Designing an antibody Fv against CyaY

The target is CyaY, an iron-sulfur cluster assembly protein from Bordetella bronchiseptica. The site is a face of beta strands, bordered by loops and a helical segment.

Target sequence: MTETEFLALVDQVLDSIESQADDWAAGLDVDIEATRSGNVLTLVFEDGTQVVVNAQAAMQELWVAARSGGFHYRYDGQHWNDTRGGPRLPDALSQICSEAAGVPVSVRL

Starting design: VH: QVQLQESGPGLVKPSQTLSLTCSFSGFSLNDAGLGVGWIRQPSGKGLEWLAYINDRDIKIYNPSLKSRLTISKDTSKNQVSLKITSVTAADTAVYFCARVDDRVLDYWGQGTLVTVSS VL: DIQMTQSTSSLSASVGDRVTITCRASQRIYVFLAWYQQKPGKAVKLLIYYIGLLNSGVPSRFSGSGSGTDYTLTISSLQQEDFATYFCQQILDYPHTFGQGTKLEIK

In silico complex, binder last:
């Protein structure tokens, strides 16, 4: 995958996550603010907890920084797989964001 | 036990190529998401990030030094090498290698001093 | 390149003191900050990553925080073994630049 193709894919993924976070804020009693700057998406939760999704073009990976640590995802043509065998990106973000929000939320990609 | 150790020539003449080797144990560059980075520290000064290589042979160089740097690995020997061409006195420093995990340098070698002197 | 500035090059304190070391980024780096400890003759140690996550084996008297472009490392009760030089590092964009270091001297 070229860098241009990767960045286009990243743009779609980050837009999707941002839109879903806005929907959670609108539809749930949860104070979540999503902001995006280039290839960095920041989710700030009510208690100040941050979840940051950041593209690493040199690695062709999406990286998630959360209170529980850092996680790295690589696209295989269909899924964003954890480079260390953990849950795939949508399931991992669902768990991370649910813990930060204090209510169940779901990420679909 | 993760351990890293640098080895180098100690003394290098100006205009020559400086070759450094990082030998490590307790992990492998077959392990997904791990890498090795090189950092240097001139006497009494701060740390300078030089280069990085990972399990996928992705190589990243400090842009200010990019034309002079070459990083490579020998995964079967658990070794990473750094070459710096056309050295000057400004390249005199302690050179460190470190394991890179999740962008952070979680284990460092003790460093090896390289002096560039005629 | 993202510049990291540690405006204080050296700091003196007594055992038992609360010590704060500061670091400023030239642009927003979000959570992508690490702190390292260097002692003469010893390998550099990772203390903290992602602003405030303690590395394994690091004493709980160490903590980190950050707001905007300003980041701090705090030692809540200084011990004799904490005499060292402390570096911040940004880990957002390559090259992953370091601050100049703050040498902590015990009175």
């Amino acid at each position: 995958m070229t860098e241009t193709e990767f960045l286009a894919l990243v743009d779609q993924v980050l837009d999707s996550i941002e839109s879903q976070a806005d929907d959670w804020a609108a539809g749930l009693d949860v104070d979540i603010e999503a902001t995006r700057s280039g290839n960095v998406l920041t989710l700030v939760f009510e208690d100040g907890t941050q979840v940051v999704v950041n593209a690493q073009a040199a690695m062709q990976e999406l990286w998630v920084a959360a209170r529980s640590g850092g996680f790295h995802y690589r696209y295989d043509g269909q899924h964003w797989n954890d480079t260390r065998g953990g849950p795939r990106l949508p399931d991992a973000l669902s768990q991370i964001c649910s813990e930060a929000a204090g209510v169940p939320v779901s990420v679909r990609l | 036990q993760v351990q890293l150790q640098e080895s180098g020539p100690g003394l290098v003449k100006p205009s020559q190529t400086l070759s450094l080797t990082c030998s490590f144990s307790g992990f492998s560059l077959n392990d997904a998401g791990l890498g090795v980075g090189w950092i240097r520290q001139p006497s009494g000064k701060g740390l300078e990030w030089l280069a990085y290589i990972n399990d996928r042979d992705i190589k990243i160089y400090n842009p200010s030094l990019k034309s002079r740097l070459t990083i490579s690995k020998d995964t079967s020997k658990n070794q990473v090498s750094l070459k710096i061409t056309s050295v000057t006195a400004a390249d005199t420093a302690v050179y460190f290698c470190a394991r890179v995990d999740d962008r952070v340098l979680d284990y460092w070698g003790q460093g090896t001093l390289v002096t560039v002197s005629s | 390149d993202i510049q990291m500035t540690q405006s204080t090059s050296s700091l003196s304190a007594s055992v038992g003191d609360r010590v704060t070391i500061t670091c400023r980024a030239s642009q927003r780096i979000y959570v992508f900050l690490a702190w390292y400890q260097q002692k003469p003759g010893k390998a550099v140690k990772l203390l903290i990553y992602y602003i405030g996550l303690l590395n394994s084996g690091v004493p709980s008297r160490f903590s980190g925080s950050g707001s905007g472009t300003d980041y701090t490392l705090t030692i809540s009760s200084l011990q004799q073994e904490d005499f060292a030089t402390y570096f911040c590092q940004q880990i957002l964009d390559y090259p992953h630049t370091f601050g100049q270091g703050t040498k902590l001297e015990i009175k």

Numbering runs sequentially along each chain. Binder residues are marked VH or VL, and unmarked residues belong to the target. All structures and effects on binding are computed estimates, untested by experiment. Each mutant is built on the best design so far, and its substitutions are kept only if they improve on it.

We begin with VH N54Y in CDR-H2, where the asparagine only grazes target M59. The mutant likely ranks far below the starting design. The tyrosine packs against M59, but VH Y52 loses that contact and VH D102 loses G70, so the ring may gain its place at other residues' expense.

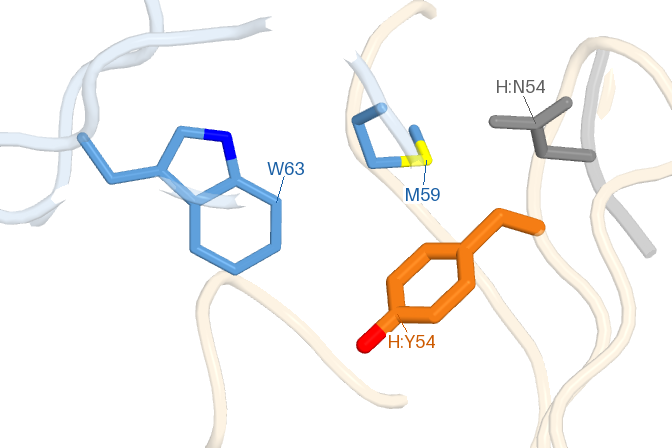
VH N54Y, with the old side chain gray, the new one orange, and target M59 and W63 blue. Each close-up shows one of several predicted models, with close polar atoms joined by dashes; some don't hold up in repeat predictions, and the text doesn't count them.

VH I58W + VL L53Q changes a CDR-H2 isoleucine resting on M59 and a CDR-L2 leucine skimming A66, R67 and G69. Modelling places the pair far below the starting design. No reliable bound arrangement emerges, so neither substitution can be singled out.

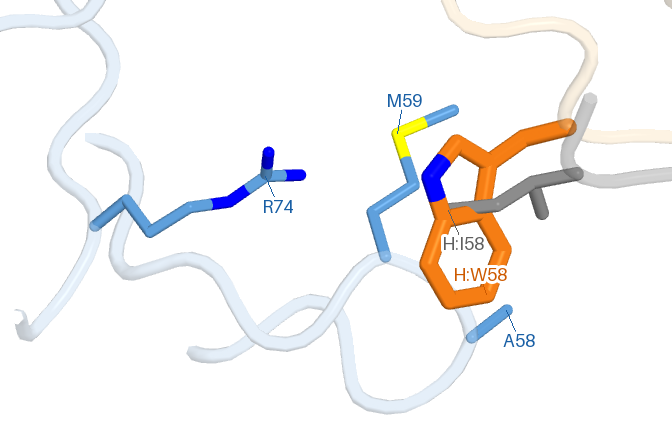
VH I58W with target A58, M59 and R74.

VH G33N + VL F32Y alters a CDR-H1 glycine that brushes R84 and a CDR-L1 phenylalanine lying over target V52, N54 and A65. This mutant is predicted to outperform the starting design, and both substitutions carry forward. VH N33 hydrogen bonds to E61 and T83 and packs against H72 and T83, while VL Y32 keeps the old ring's partners. The new polar contacts are a plausible cause, though the pair cannot assign credit.

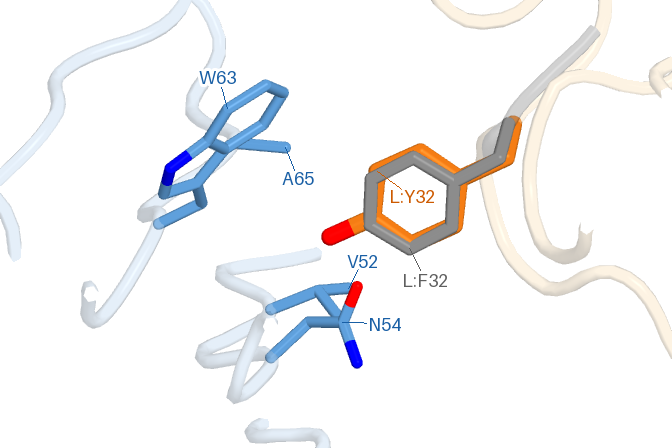
VL F32Y with target V52, N54, W63 and A65.

On this background, VH N54Y again replaces an asparagine that grazes M59. The predicted outcome is a gain of affinity, and the tyrosine joins the best design so far. Its ring now reaches W63 as well as M59. VH A32 takes over packing against T83 from VH N33, and VH D102 gains W63, although VH Y52 again loses M59 and VH D102 loses G70. The earlier pair may help seat the ring against W63, a reminder that a substitution's effect depends on its surroundings.

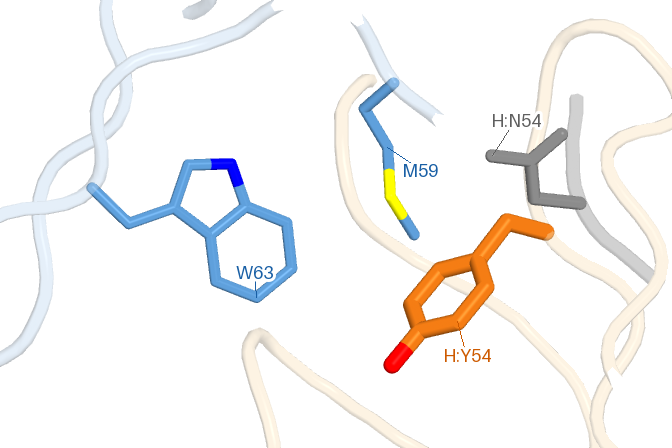
VH N54Y with target M59 and W63.

VL V31I enlarges a CDR-L1 valine that sits against Q50 and V52. In the model, it appears to compromise binding severely. The isoleucine adds A65 and VL Y30 gains a hydrogen bond to S37, but VH D102 loses W63 and VL L53 loses R67. One extra carbon against the strands may be enough to shift the whole Fv.

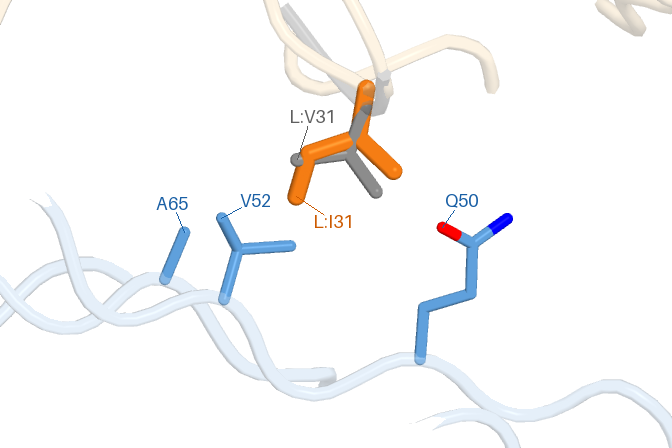
VL V31I with target Q50, V52 and A65.

VH N33G restores glycine where the asparagine bonds to E61 and T83 and lies against H72. The computed interaction is greatly weakened. Glycine only brushes H72 and R84. This isolates the asparagine's contribution in the current background and suggests that its hydrogen bonds anchor the loop.

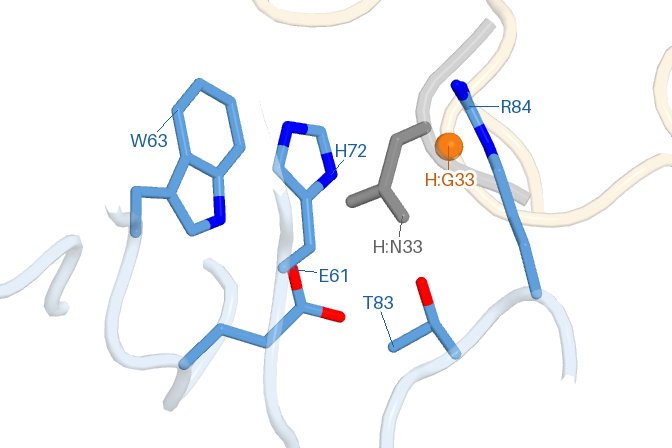
VH N33G with target E61, H72, T83 and R84.

VH D102E lengthens a CDR-H3 aspartate that packs against W63 and H72. The mutant likely ranks below the best design so far. Glutamate keeps both partners and adds a hydrogen bond to H72, while VH I58 loses A58. Since the charge is unchanged, the extra length is the probable cost.

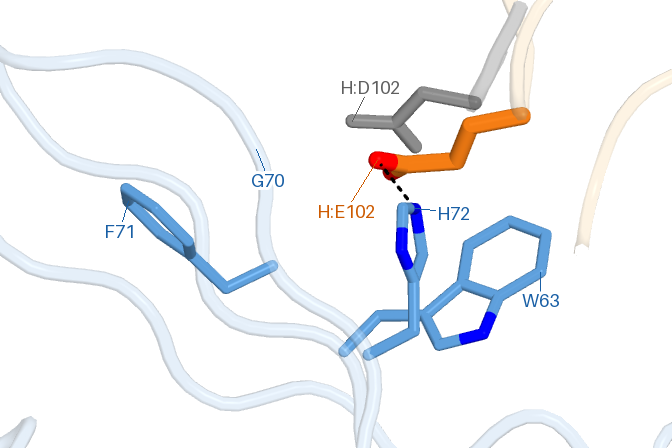
VH D102E with target W63, G70, F71 and H72.

VL Y50A replaces a CDR-L2 tyrosine that covers A65. Modelling places it far below the best design so far. Alanine finds no lasting contact, and although VL Y32 gains target N54, VH I58 loses A58 and VH D102 loses W63. A large side chain seems necessary to reach a residue as small as A65.

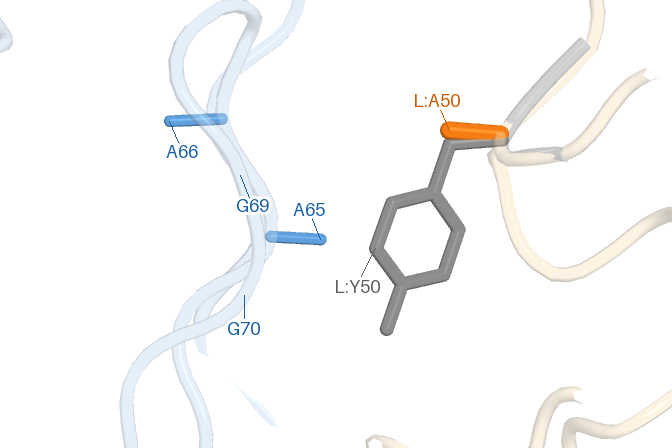
VL Y50A with target A65, A66, G69 and G70.

VH R56H changes a CDR-H2 arginine that forms a salt bridge with E61, hydrogen bonds to the M59 backbone, and lies against R74 despite their like charges. The mutant is expected to underperform the best design so far by a wide margin. Its placement on the target is uncertain, but histidine, shorter and mostly neutral, probably cannot replace those polar contacts.

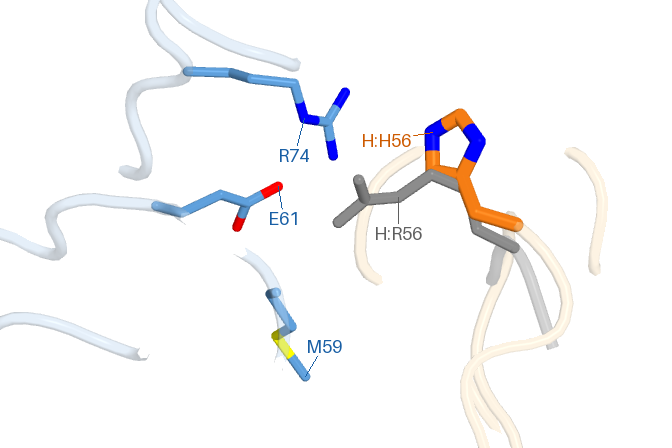
VH R56H with target M59, E61 and R74.

VH D102G + VL V31I changes the aspartate on W63 and H72 and the valine on Q50 and V52. The prediction is a large loss of affinity. Glycine hardly reaches either ring, and isoleucine retains only V52. Lost packing may contribute, but VL V31I fares badly alone, so the glycine's share is unknown.

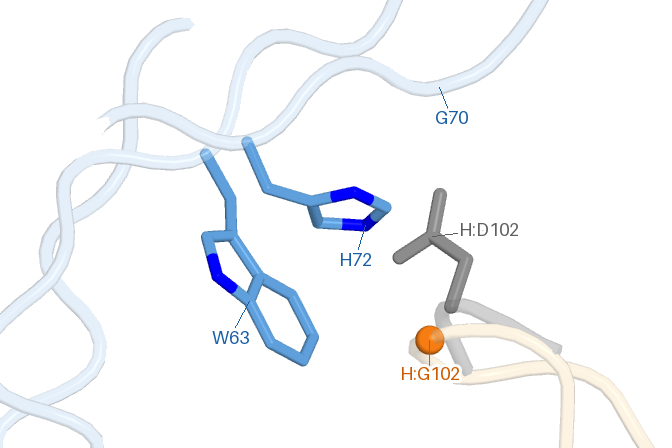
VH D102G with target W63, G70 and H72.

VL Y94R replaces a CDR-L3 tyrosine that now only skims Q56. It appears to reduce modelled binding. Arginine finds no stable partner, while VL Y32 gains target N54 and VL Y50 gains G70. These contacts do not readily explain the loss.

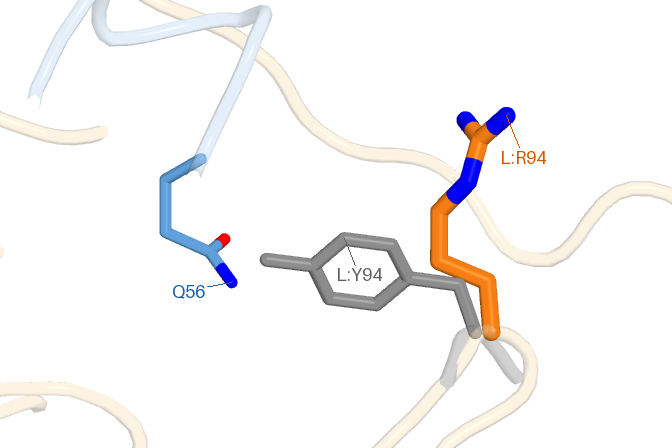
VL Y94R with target Q56.

VH I58T + VL V31I alters the isoleucine now resting on A58 and M59, along with the valine on Q50 and V52. The computed interaction is weakened. Threonine keeps only M59, VH R56 loses its bond to the M59 backbone, and VH D102 loses W63. VL I31 adds A65 and VL Y30 bonds to S37, apparently without making up the difference.

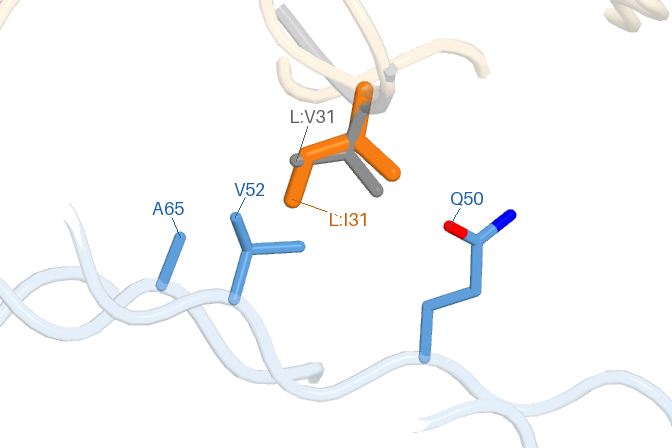
VL V31I with target Q50, V52 and A65.

VL V31I + VL L53Q changes the same valine and the leucine that now packs against R67. The pair likely ranks far below the best design so far. Isoleucine keeps Q50 and V52, while glutamine only grazes A66 and R67. VL Y30 and VL Y32 gain contacts, but VH I58 loses A58 and VH D102 loses W63. The isoleucine alone could account for the result.

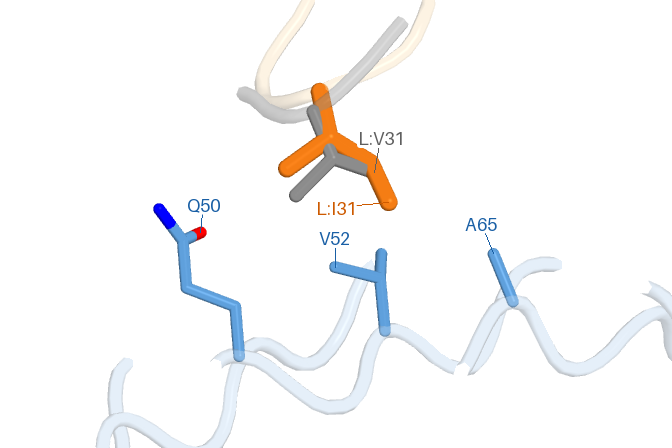
VL V31I with target Q50, V52 and A65.

VL Y30F + VL V31I changes neighbours in CDR-L1, the tyrosine on V40 and the valine on Q50 and V52. Modelling places this below the best design so far. Both positions keep their partners and phenylalanine adds packing against S37, yet VH D102 again loses W63. That packing fades in every mutant containing VL V31I, which supports the idea of a shift across the interface.

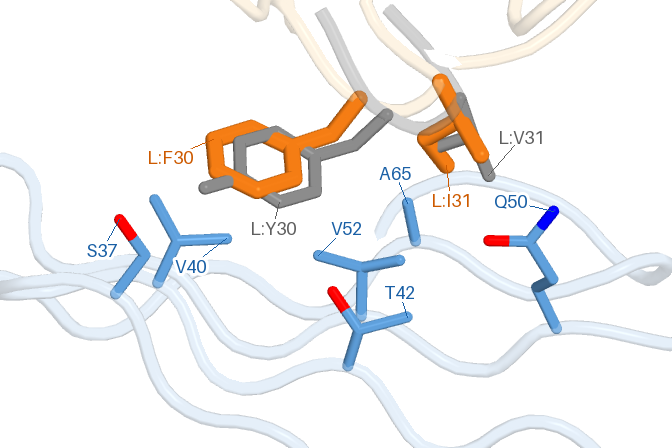
VL Y30F + VL V31I with target S37, V40, Q50 and V52.

VH I60L reshapes a CDR-H2 isoleucine at the fringe of M59. The mutant is expected to underperform the best design so far. Leucine merely brushes A58 and M59. VH D102 trades W63 for G70 and VL Y32 gains target N54, while VH I58 loses A58 and VL L53 loses R67. The position may matter indirectly, by supporting its loop.

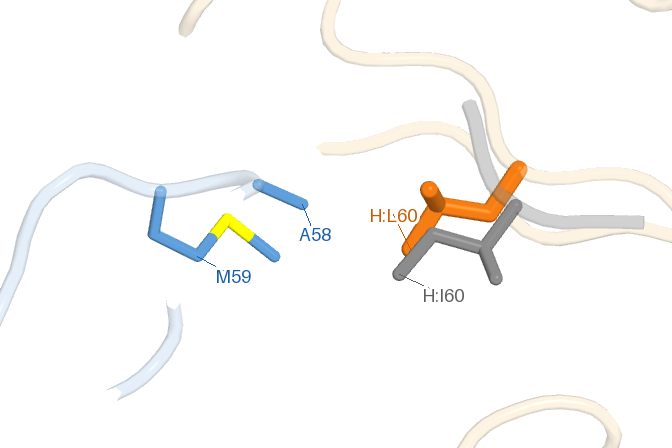
VH I60L with target A58 and M59.

VH I58M replaces the isoleucine on A58 and M59. The predicted outcome is a loss of affinity. Methionine keeps both partners, so the contacts offer no explanation, though a flexible chain may cost more to hold still than a branched one.

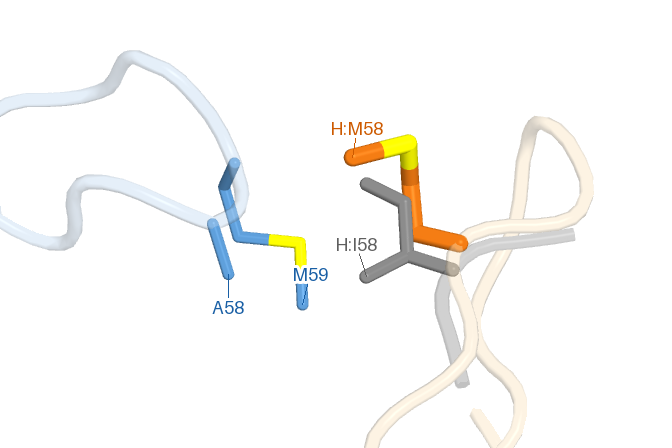
VH I58M with target A58 and M59.

VH N33W changes the asparagine that bonds to E61 and T83 and touches H72. It appears to compromise modelled binding severely, and no dependable complex is obtained. Tryptophan is probably too bulky here, and it lacks the amide's ability to both donate and accept hydrogen bonds.

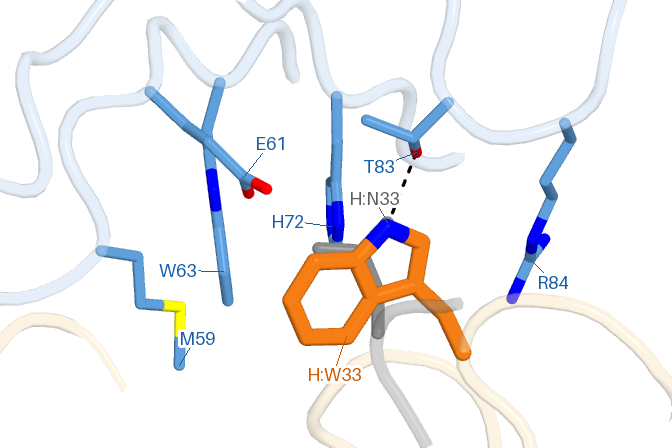
VH N33W with target E61, W63, H72 and T83.

The best design overall carries VH G33N + VH N54Y + VL F32Y. It is predicted to bind far better than the starting design, and its interface is modelled with confidence.

Final design: VH: QVQLQESGPGLVKPSQTLSLTCSFSGFSLNDANLGVGWIRQPSGKGLEWLAYIYDRDIKIYNPSLKSRLTISKDTSKNQVSLKITSVTAADTAVYFCARVDDRVLDYWGQGTLVTVSS VL: DIQMTQSTSSLSASVGDRVTITCRASQRIYVYLAWYQQKPGKAVKLLIYYIGLLNSGVPSRFSGSGSGTDYTLTISSLQQEDFATYFCQQILDYPHTFGQGTKLEIK

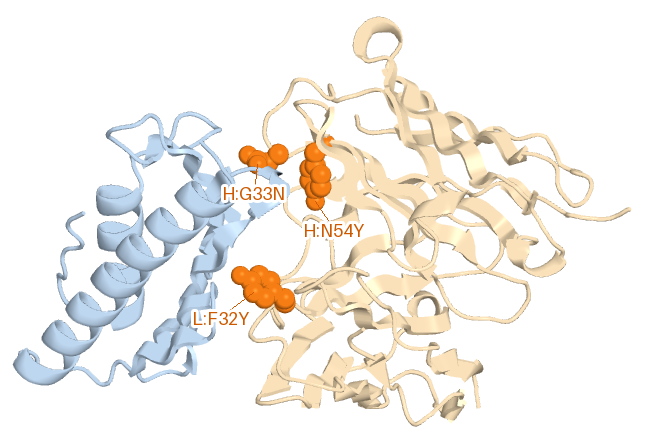
The final complex, with the target pale blue, the binder pale orange, and side chains that differ from the start as orange spheres.

Against this site, the predictions favor polar anchors beside closely fitted packing. Target E61 takes a hydrogen bond from a compact amide, VH N33, and a salt bridge from a long cation, VH R56. The patch formed by A58, M59 and W63 suits the branched hydrophobe VH I58 and the aromatic VH Y54, the latter favored only in designs that also have VH N33. In CDR-H3, the short VH D102 fits against W63 and H72. VH D101 pairs with R84 and VH R103 bonds to target N54, though neither position is varied.

On the light chain, the models favor a small hydrophobe, VL V31, against Q50 and V52, and a ring, VL Y50, over A65. VL Y30, VL Y32 and VL L53 add packing, but their separate contributions are unresolved. The predictions argue against removing or greatly enlarging the VH N33 side chain, giving up VH R56 or VL Y50, and lengthening VL V31 or VH D102. Even the peripheral VH I60 and VL Y94 do better than the replacements tried. Avoid counting a new local contact as progress when the rest of the interface loosens to make room for it.